Designing a nanobody against a Tox-MPTase4 domain-containing protein

The target is a Tox-MPTase4 domain-containing protein from Flavobacteriaceae.

Target sequence: MIKNSTELIAFHEMSHVKHFEEVGEVVYKNLKDLDKEMYVWKQILNNRSKWTKVELNDALKSINRLRVKKYDLEPIKIK

Starting nanobody, numbered sequentially along the chain: QVQLQESGGGLVQAGGSLRLSCAASGYTVSSLIMGWYRQAPGKEREFVAAIFEDGSTLYADSVKGRFTISRDNAKNTVYLQMNSLKPEDTAVYYCAALRTLDGYTIYWGQGTQVTVSS

Structure prediction before any mutation:
């Protein structure tokens, strides 16, 4: 990666915190990593105008690596 | 989009029972993670119970042995059976869809009031 922006990285981390706060520790600890990362992806996409194309593509590659390699799911496509 | 309609709240004396219902539309409840949360005045919303796609369940320690979450897939409805109610169970109870198949947005019902008098 050329780079992830510091802002995108912080947003990613804060989105996990938001998820945890919303569902609570008991539920959060019992979610799959896919559930947690897809929640974050949704937050990134809902705030699409904040991100450059490079940032969005990096986030997309990251979630699609998890979806395809671990879960045998179709990759998400955007544009 | 998931729409959730709660019902079954009311006033009950301590030691009594209530069954809350959450009718879902838009998605099949067996494909969702469904949960119940509650919020008392001046307190933060807290987890009560959840049921996962595979039917496994989770409960807050404060309700274990007294509350049971279940679902009826034919009616597309999730239930919370609340037994041995205590005044501290008084709260607005919210049904939630915690993960949906085509979205990762959490959906909340409108809430139903449960009041347990001593």
């Amino acid at each position: 990666m050329i780079k992830n922006s510091t802002e995108l990285i912080a947003f990613h981390e804060m989105s996990h915190v938001k998820h945890f706060e919303e569902v609570g520790e008991v539920v959060y600890k019992n979610l799959k990593d896919l559930d947690k990362e897809m929640y974050v992806w949704k937050q990134i996409l809902n705030n699409r105008s904040k991100w450059t194309k490079v940032e969005l593509n990096d986030a997309l590659k990251s979630i699609n690596r998890l979806r395809v390699k671990k879960y045998d799911l179709e990759p998400i496509k955007i544009k | 989009q998931v729409q959730l309609q709660e019902s079954g709240g009311g006033l009950v004396q301590a030691g009594g029972s209530l069954r809350l219902s959450c009718a879902a539309s838009g998605y099949t409840v067996s494909s969702l993670i469904m949960g119940w949360y509650r919020q008392a005045p001046g307190k933060e919303r807290e987890f009560v119970a959840a049921i996962f796609e595979d039917g496994s369940t989770l409960y807050a320690d404060s309700v274990k042995g007294r509350f049971t979450i279940s679902r009826d897939n034919a009616k597309n409805t999730v239930y919370l059976q609340m037994n041995s109610l205590k005044p501290e169970d008084t709260a607005v109870y919210y049904c939630a869809a915690l993960r949906t198949l085509d979205g990762y947005t959490i959906y909340w019902g409108q809430g139903t009031q449960v009041t347990v008098s001593s």

All structures and outcomes here are computed predictions, and none has been tested in the lab.

The first mutant puts asparagine in place of the binder's Leu58, in CDR2, and proline in place of Leu98, in CDR3. Its predicted binding outlook is worse than that of the starting design, our template. Asn58 keeps the leucine's contact with target Val26 but lets go of Asn30. Pro98 still meets target Val27 and adds Val23. Proline restricts the backbone, which may offset that gain, but either mutation could be responsible.

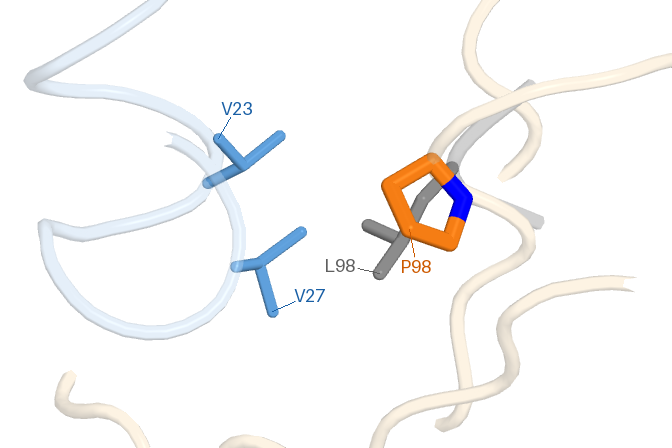
Proline in place of Leu98 near target Val23 and Val27, with the old side chain gray, the new one orange and target residues blue. These views use one predicted model apiece and draw its polar contacts as dashes; the text counts only contacts that most of the models share.

Glutamate in place of both Leu58 and CDR3's Asp102 may render the binder more potent, going by the prediction. Glu58 also keeps target Val26 and loses Asn30. Where Asp102 had no stable partner, Glu102 rests against target Leu73 and hydrogen-bonds through its backbone to Arg67. The binder's Arg99 gives up a salt bridge to target Asp35, while Thr100 settles against that aspartate and Leu101 meets target Lys32 and Leu34. This rearranged loop is a plausible source of the gain, though neither mutation is tried alone. The pair becomes the template.

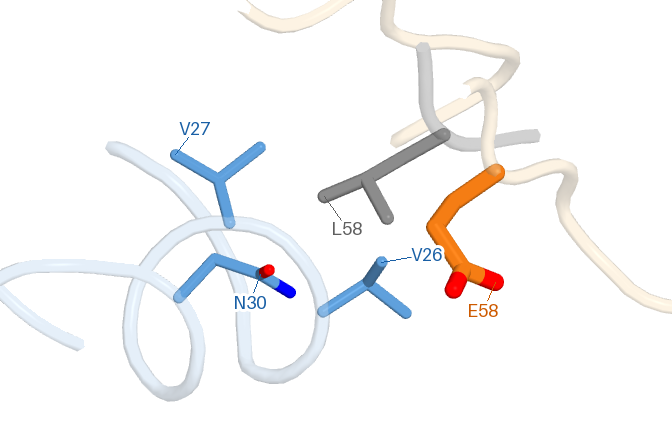
Glutamate in place of Leu58, with target Val26, Val27 and Asn30.

With isoleucine in place of Thr100, predicted affinity turns out lower than the template's. Threonine lies against target Asp35, whereas isoleucine finds no lasting contact. Its neighbor Leu101 also loses target Lys32, Tyr71 and a backbone hydrogen bond to Asp35. A larger, wholly nonpolar side chain probably sits poorly beside the carboxylate.

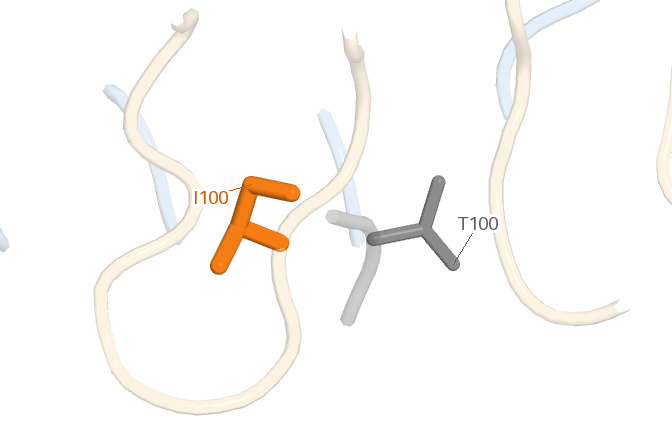
Isoleucine in place of Thr100, with the old binder overlaid on the new pose and no target residue near enough to draw.

A mutant with isoleucine in place of CDR2's Ala50 and glutamine in place of Glu102 is predicted to associate far less readily than the template. Ile50 presses on target Val27, which alanine only grazes. Gln102, however, loses target Arg67 and Leu73, and Leu101 again slips from most of its partners. Glutamine is about the size of glutamate, so the missing charge is a suspect, as is crowding at position 50.

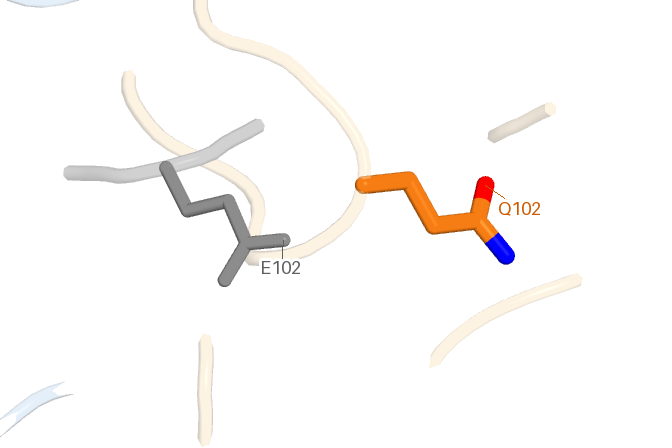
Glutamine in place of Glu102, with the old binder overlaid on the new pose and no target residue within drawing range.

With proline in place of Leu101 and tryptophan in place of Glu102, modelled binding is reduced. Pro101 holds none of the leucine's contacts, and it has no backbone NH to offer target Asp35. Trp102 leaves target Arg67 and Leu73 and only brushes Met38. The binder's Arg99 recovers its salt bridge to Asp35, but Tyr104 loses target His19, suggesting that the loop has slid back toward its starting arrangement.

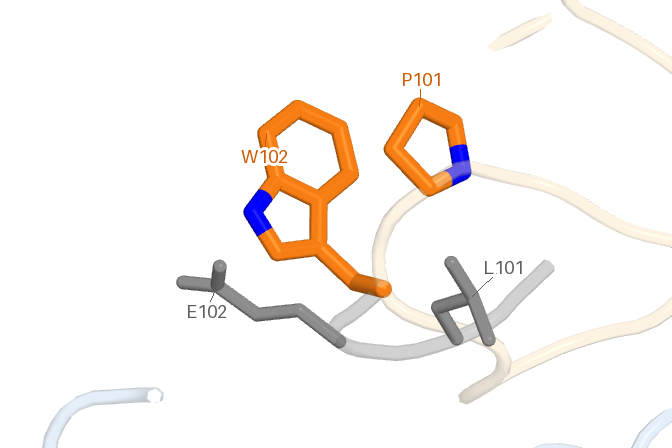
Proline and tryptophan in place of Leu101 and Glu102, with the old binder overlaid on the new pose and no target residue close enough to show.

The mutant with phenylalanine in place of Ala50 and serine in place of CDR3's Thr105 is expected to bind about as tightly as the template. Phe50 makes fuller contact with target Val27, and serine's hydroxyl preserves the threonine's hydrogen bond to target Lys42. Position 50 apparently has room for a large side chain, which makes simple crowding a less likely explanation for the Ile50 mutant. The template stays unchanged.

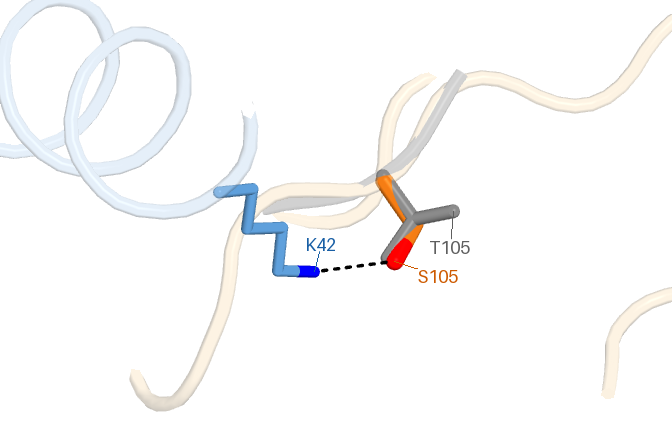
Serine in place of Thr105, beside target Lys42.

For glutamine in place of both CDR2's Phe52 and CDR3's Tyr104, the predicted outlook is strongly negative. In the template, Phe52 leans on target Asn30. Tyr104 lies against target His19, Asp35 and Tyr39, and hydrogen-bonds to His19 and, through its backbone, to Lys42. The mutant's position on the target is too uncertain to read contacts from. Flexible, polar glutamine is presumably a poor substitute for one or both broad rings.

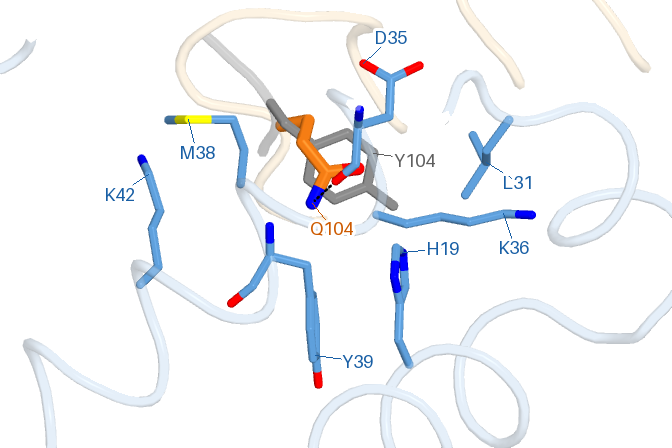
Glutamine in place of Tyr104, with target residues including His19, Asp35, Tyr39 and Lys42.

Leucine in place of Tyr104 and glutamate in place of Thr105 may render the binder less potent in the model. Leu104 still touches target His19 and Tyr39, but the tyrosine's hydrogen bonds and its contact with Asp35 are gone. Glu105 forms a salt bridge with target Lys42. That attractive pairing seems insufficient to cover the losses, which include much of Leu101's hold on the target.

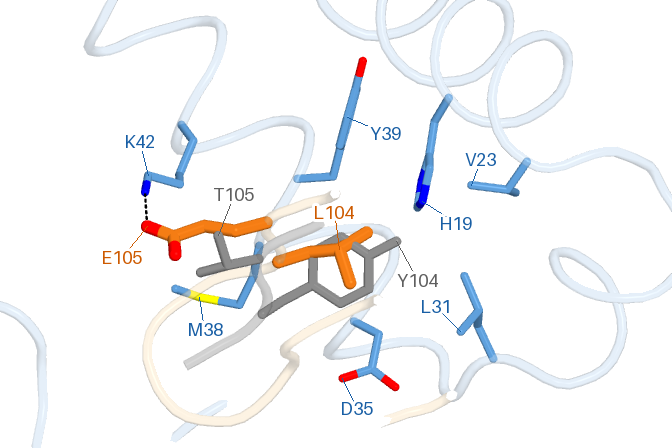
Leucine and glutamate in place of Tyr104 and Thr105, with target His19, Asp35, Tyr39 and Lys42 among the residues shown.

Following tyrosine in place of Phe52 and glutamate in place of Leu101, computed affinity comes out lower. Tyr52 keeps its ring against target Asn30 and adds a hydrogen bond. Glu101 loses everything the leucine had with target Lys32, Leu34, Asp35 and Tyr71. It looks the likelier cause, perhaps because its negative charge is repelled by Asp35.

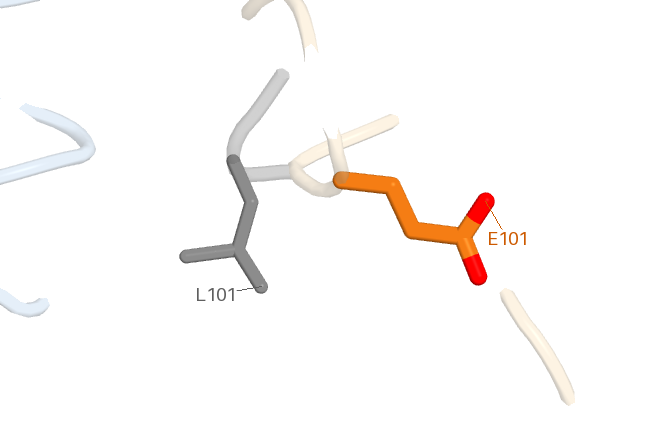
Glutamate in place of Leu101, with the old binder overlaid on the new pose and no target residue near enough to draw.

The mutant with lysine in place of Thr105 is predicted to associate less readily than the template. The hydrogen bond to target Lys42 disappears with nothing to replace it, and the binder's Ile106 comes away from target Tyr39. Threonine, serine and glutamate can all accept a hydrogen bond from Lys42, whereas another lysine probably repels it.

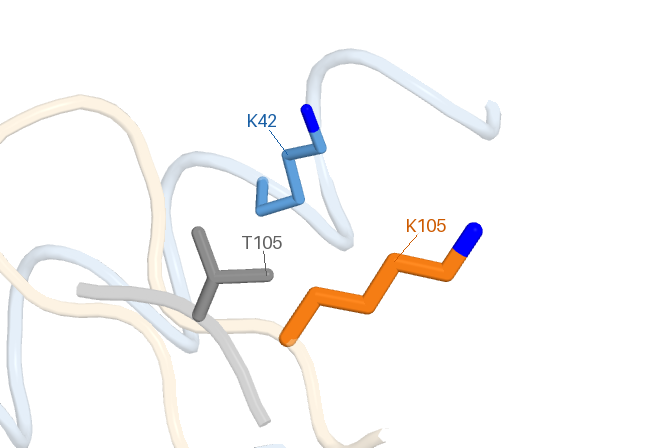
Lysine in place of Thr105, shown with target Lys42.

With glycine in place of Leu101, predicted binding is enhanced. The side-chain contacts with target Lys32, Leu34 and Tyr71 vanish, but the backbone hydrogen bond to Asp35 survives, and the binder's Leu98 now reaches target Val23. The backbone thus seems to matter more here than the side chain. Glycine may let the loop turn with less strain, and Glu102 now forms a salt bridge with target Arg67. This mutant becomes the template.

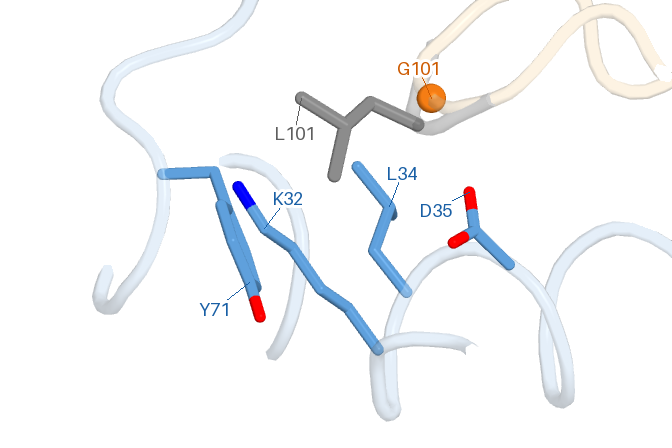
Glycine in place of Leu101, with target Lys32, Leu34, Asp35 and Tyr71.

The complex formed with asparagine in place of Gly101 and isoleucine in place of Tyr104 is modelled as far less tight than the template's. Asn101 keeps the backbone bond to target Asp35. Ile104 still touches target His19, Asp35 and Tyr39, but no longer hydrogen-bonds to His19 or Lys42. Nonpolar contact alone may be inadequate at 104, though giving up glycine's flexibility could also contribute.

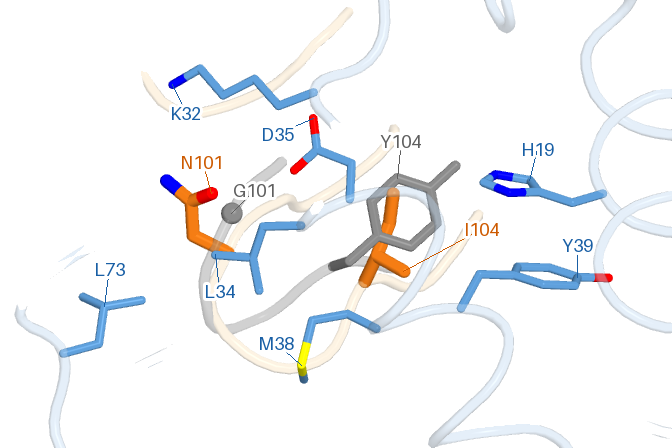
Asparagine and isoleucine in place of Gly101 and Tyr104, with target residues including His19, Asp35 and Tyr39.

For valine in place of CDR1's Ile33 and leucine in place of Tyr104, the computed outlook is much poorer. Val33 loses only a faint contact with target Leu31. Leu104 once more keeps target His19 and Tyr39 while dropping Asp35 and the hydrogen bonds. The same losses in a different pairing strengthen the case for tyrosine.

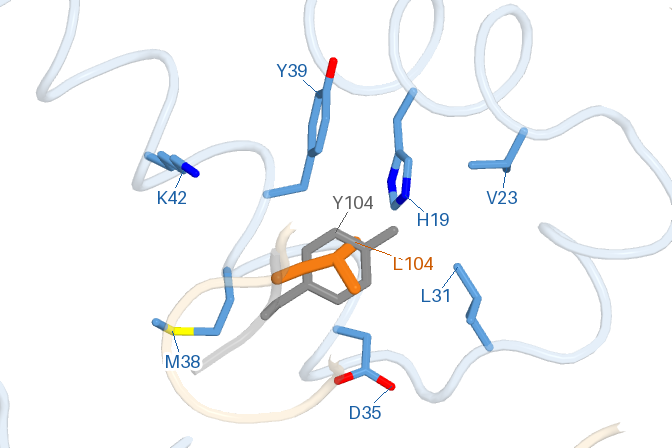
Leucine in place of Tyr104, surrounded by target residues including His19, Asp35, Tyr39 and Lys42.

Isoleucine in place of Glu58 and aspartate in place of Glu102 may render the binder far less potent, according to the prediction. The template uses these positions to touch target Val26, Arg67 and Leu73, but the mutant has no reliable placement to compare. Aspartate keeps the charge and is one carbon shorter, so reach may matter at 102. The isoleucine's share of the loss is unknown.

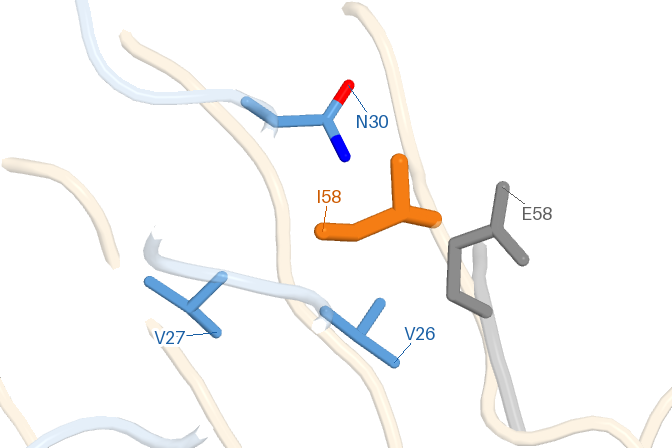
Isoleucine in place of Glu58, with target Val26, Val27 and Asn30.

With histidine in place of Thr100, predicted affinity turns out much lower. His100 stays against target Asp35 and even adds a hydrogen bond, while the binder's Ile106 gains target Val23. These contacts do not explain the drop. Together with the isoleucine result, it hints that the loop needs a compact residue here.

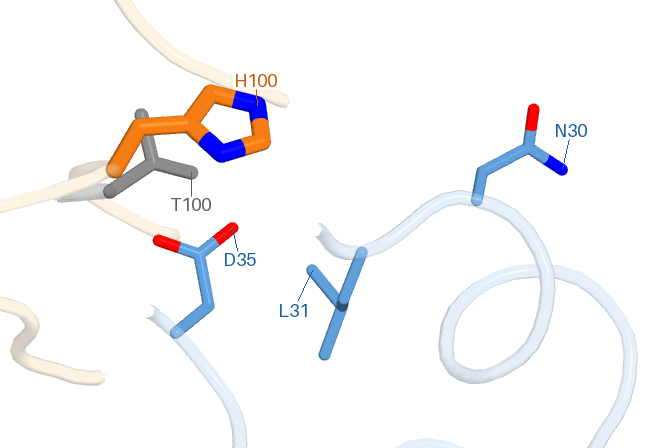
Histidine in place of Thr100, with target Asn30, Leu31 and Asp35.

A mutant with arginine in place of Thr100 and aspartate in place of Glu102 is expected to associate far less readily than the template. Arg100 gains a salt bridge with target Asp35 and a hydrogen bond to Asn30. Asp102, though, loses target Arg67 and Leu73 and merely skims Met38, and the binder's Trp108 loses its hydrogen bond to target Glu22. The result fits both a size limit at 100 and a need for length at 102.

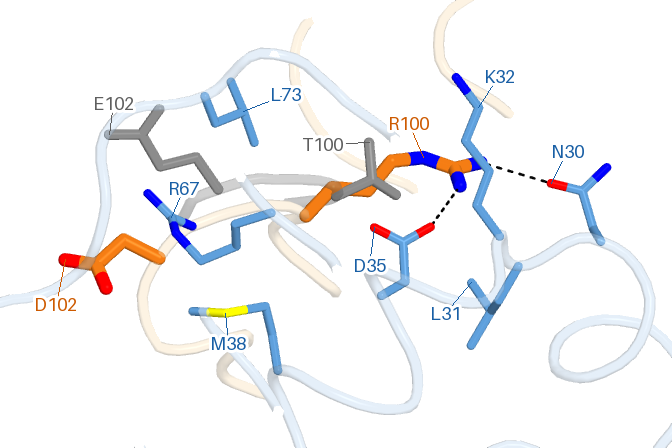
Arginine and aspartate in place of Thr100 and Glu102, with target residues including Asn30, Asp35, Met38 and Arg67.

With tryptophan in place of Glu58 and leucine in place of Glu102, modelled binding is greatly reduced. Trp58 covers target Asn30 as well as Val26. Leu102 cannot form a salt bridge and moves from target Arg67 and Leu73 to Ile76. The binder's Gly101 and Tyr104 both lose target Asp35, which suggests that Glu102 helps hold the surrounding loop in position.

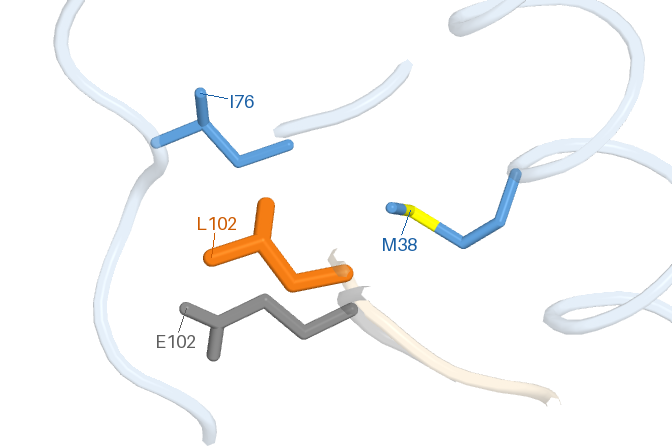
Leucine in place of Glu102, with target Met38 and Ile76 and the old binder overlaid on the new pose.

The mutant with glutamine in place of Phe52 and tyrosine in place of Glu102 is predicted to bind far less tightly than the template. It removes the ring beside target Asn30 and the charge facing Arg67, and no dependable arrangement of the complex emerges. Both Gln52 mutants share this uncertainty, but each carries another suspect mutation, so the blame cannot be assigned.

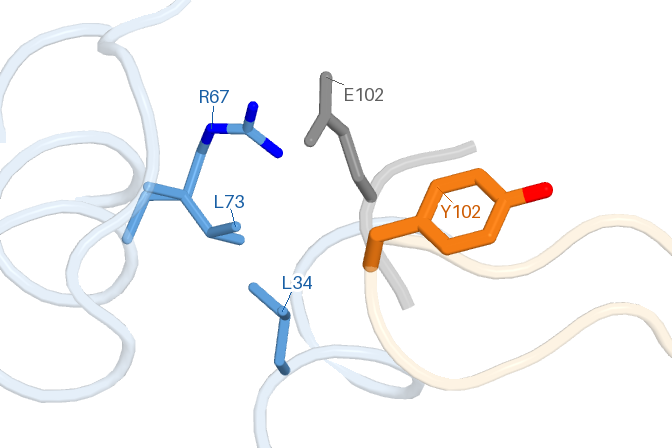
Tyrosine in place of Glu102, with target Leu34, Arg67 and Leu73.

For proline in place of CDR1's Thr28 and leucine in place of CDR3's Ile106, the predicted outlook is positive. Neither residue at 28 makes lasting contact with the target. Leu106 stays against target Glu22 and releases Tyr39, while the binder's Tyr104 gains target Met38. Glu102 trades its salt bridge for a backbone hydrogen bond to target Arg67, and Trp108 loses its bond to target Glu22. These exchanges do not clearly explain the gain; proline may stiffen CDR1, or leucine may let CDR3 settle better. Both mutations are kept.

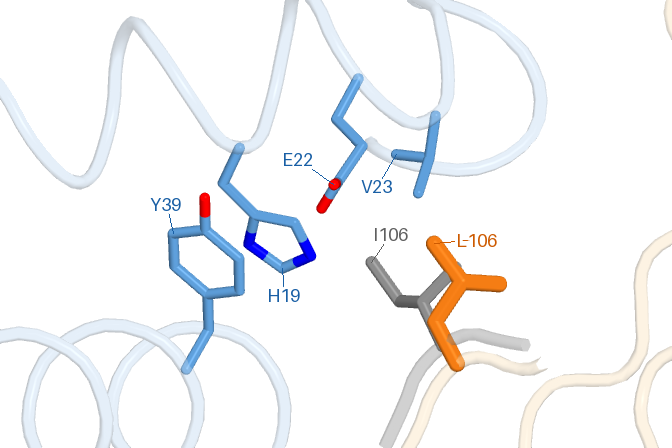
Leucine in place of Ile106, with target His19, Glu22, Val23 and Tyr39.

That mutant is the best design overall, carrying Pro28, Glu58, Gly101, Glu102 and Leu106. It is predicted to bind far better than the starting nanobody, with a confidently modelled interface.

Final sequence: QVQLQESGGGLVQAGGSLRLSCAASGYPVSSLIMGWYRQAPGKEREFVAAIFEDGSTEYADSVKGRFTISRDNAKNTVYLQMNSLKPEDTAVYYCAALRTGEGYTLYWGQGTQVTVSS

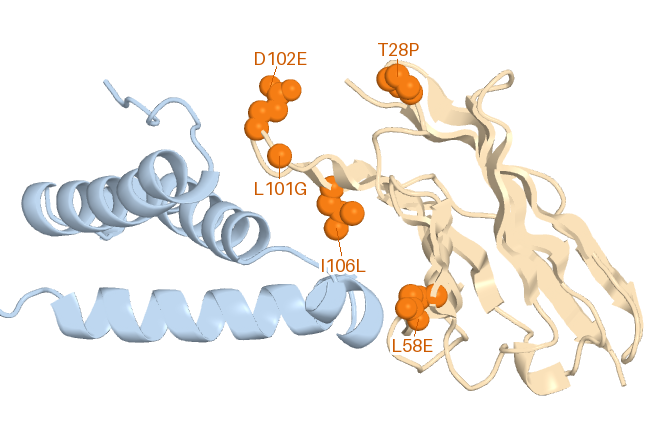
The final complex, with the target pale blue, the binder pale orange and side chains that differ from the start as orange spheres.

On this largely helical site, the predictions favor a nanobody that uses its framework as well as its loops. The binder's Tyr37 and Phe47 cover target Val23, Val26 and Val27, while Tyr37 and Arg45 hydrogen-bond to the target's backbone at Val23 and Glu22. These binder positions were never varied. In CDR2, a ring at 52 appears to suit target Asn30, and glutamate serves at 58 beside target Val26.

In CDR3, the predictions favor compact threonine at 100 and glycine at 101 near target Asp35, glutamate at 102 toward target Arg67, and tyrosine at 104 across target His19, Asp35, Met38, Tyr39 and Lys42. A small hydroxyl side chain suits 105, and leucine fits at 106 against target Glu22. The evidence at 102 and 104 is consistent, though it all comes from paired mutations. The predictions argue against larger residues at 100, a positive charge at 105, and giving up Glu102 or Tyr104. An extra hydrogen bond or salt bridge is not enough to expect a gain here, probably because the fit of the whole loop matters more.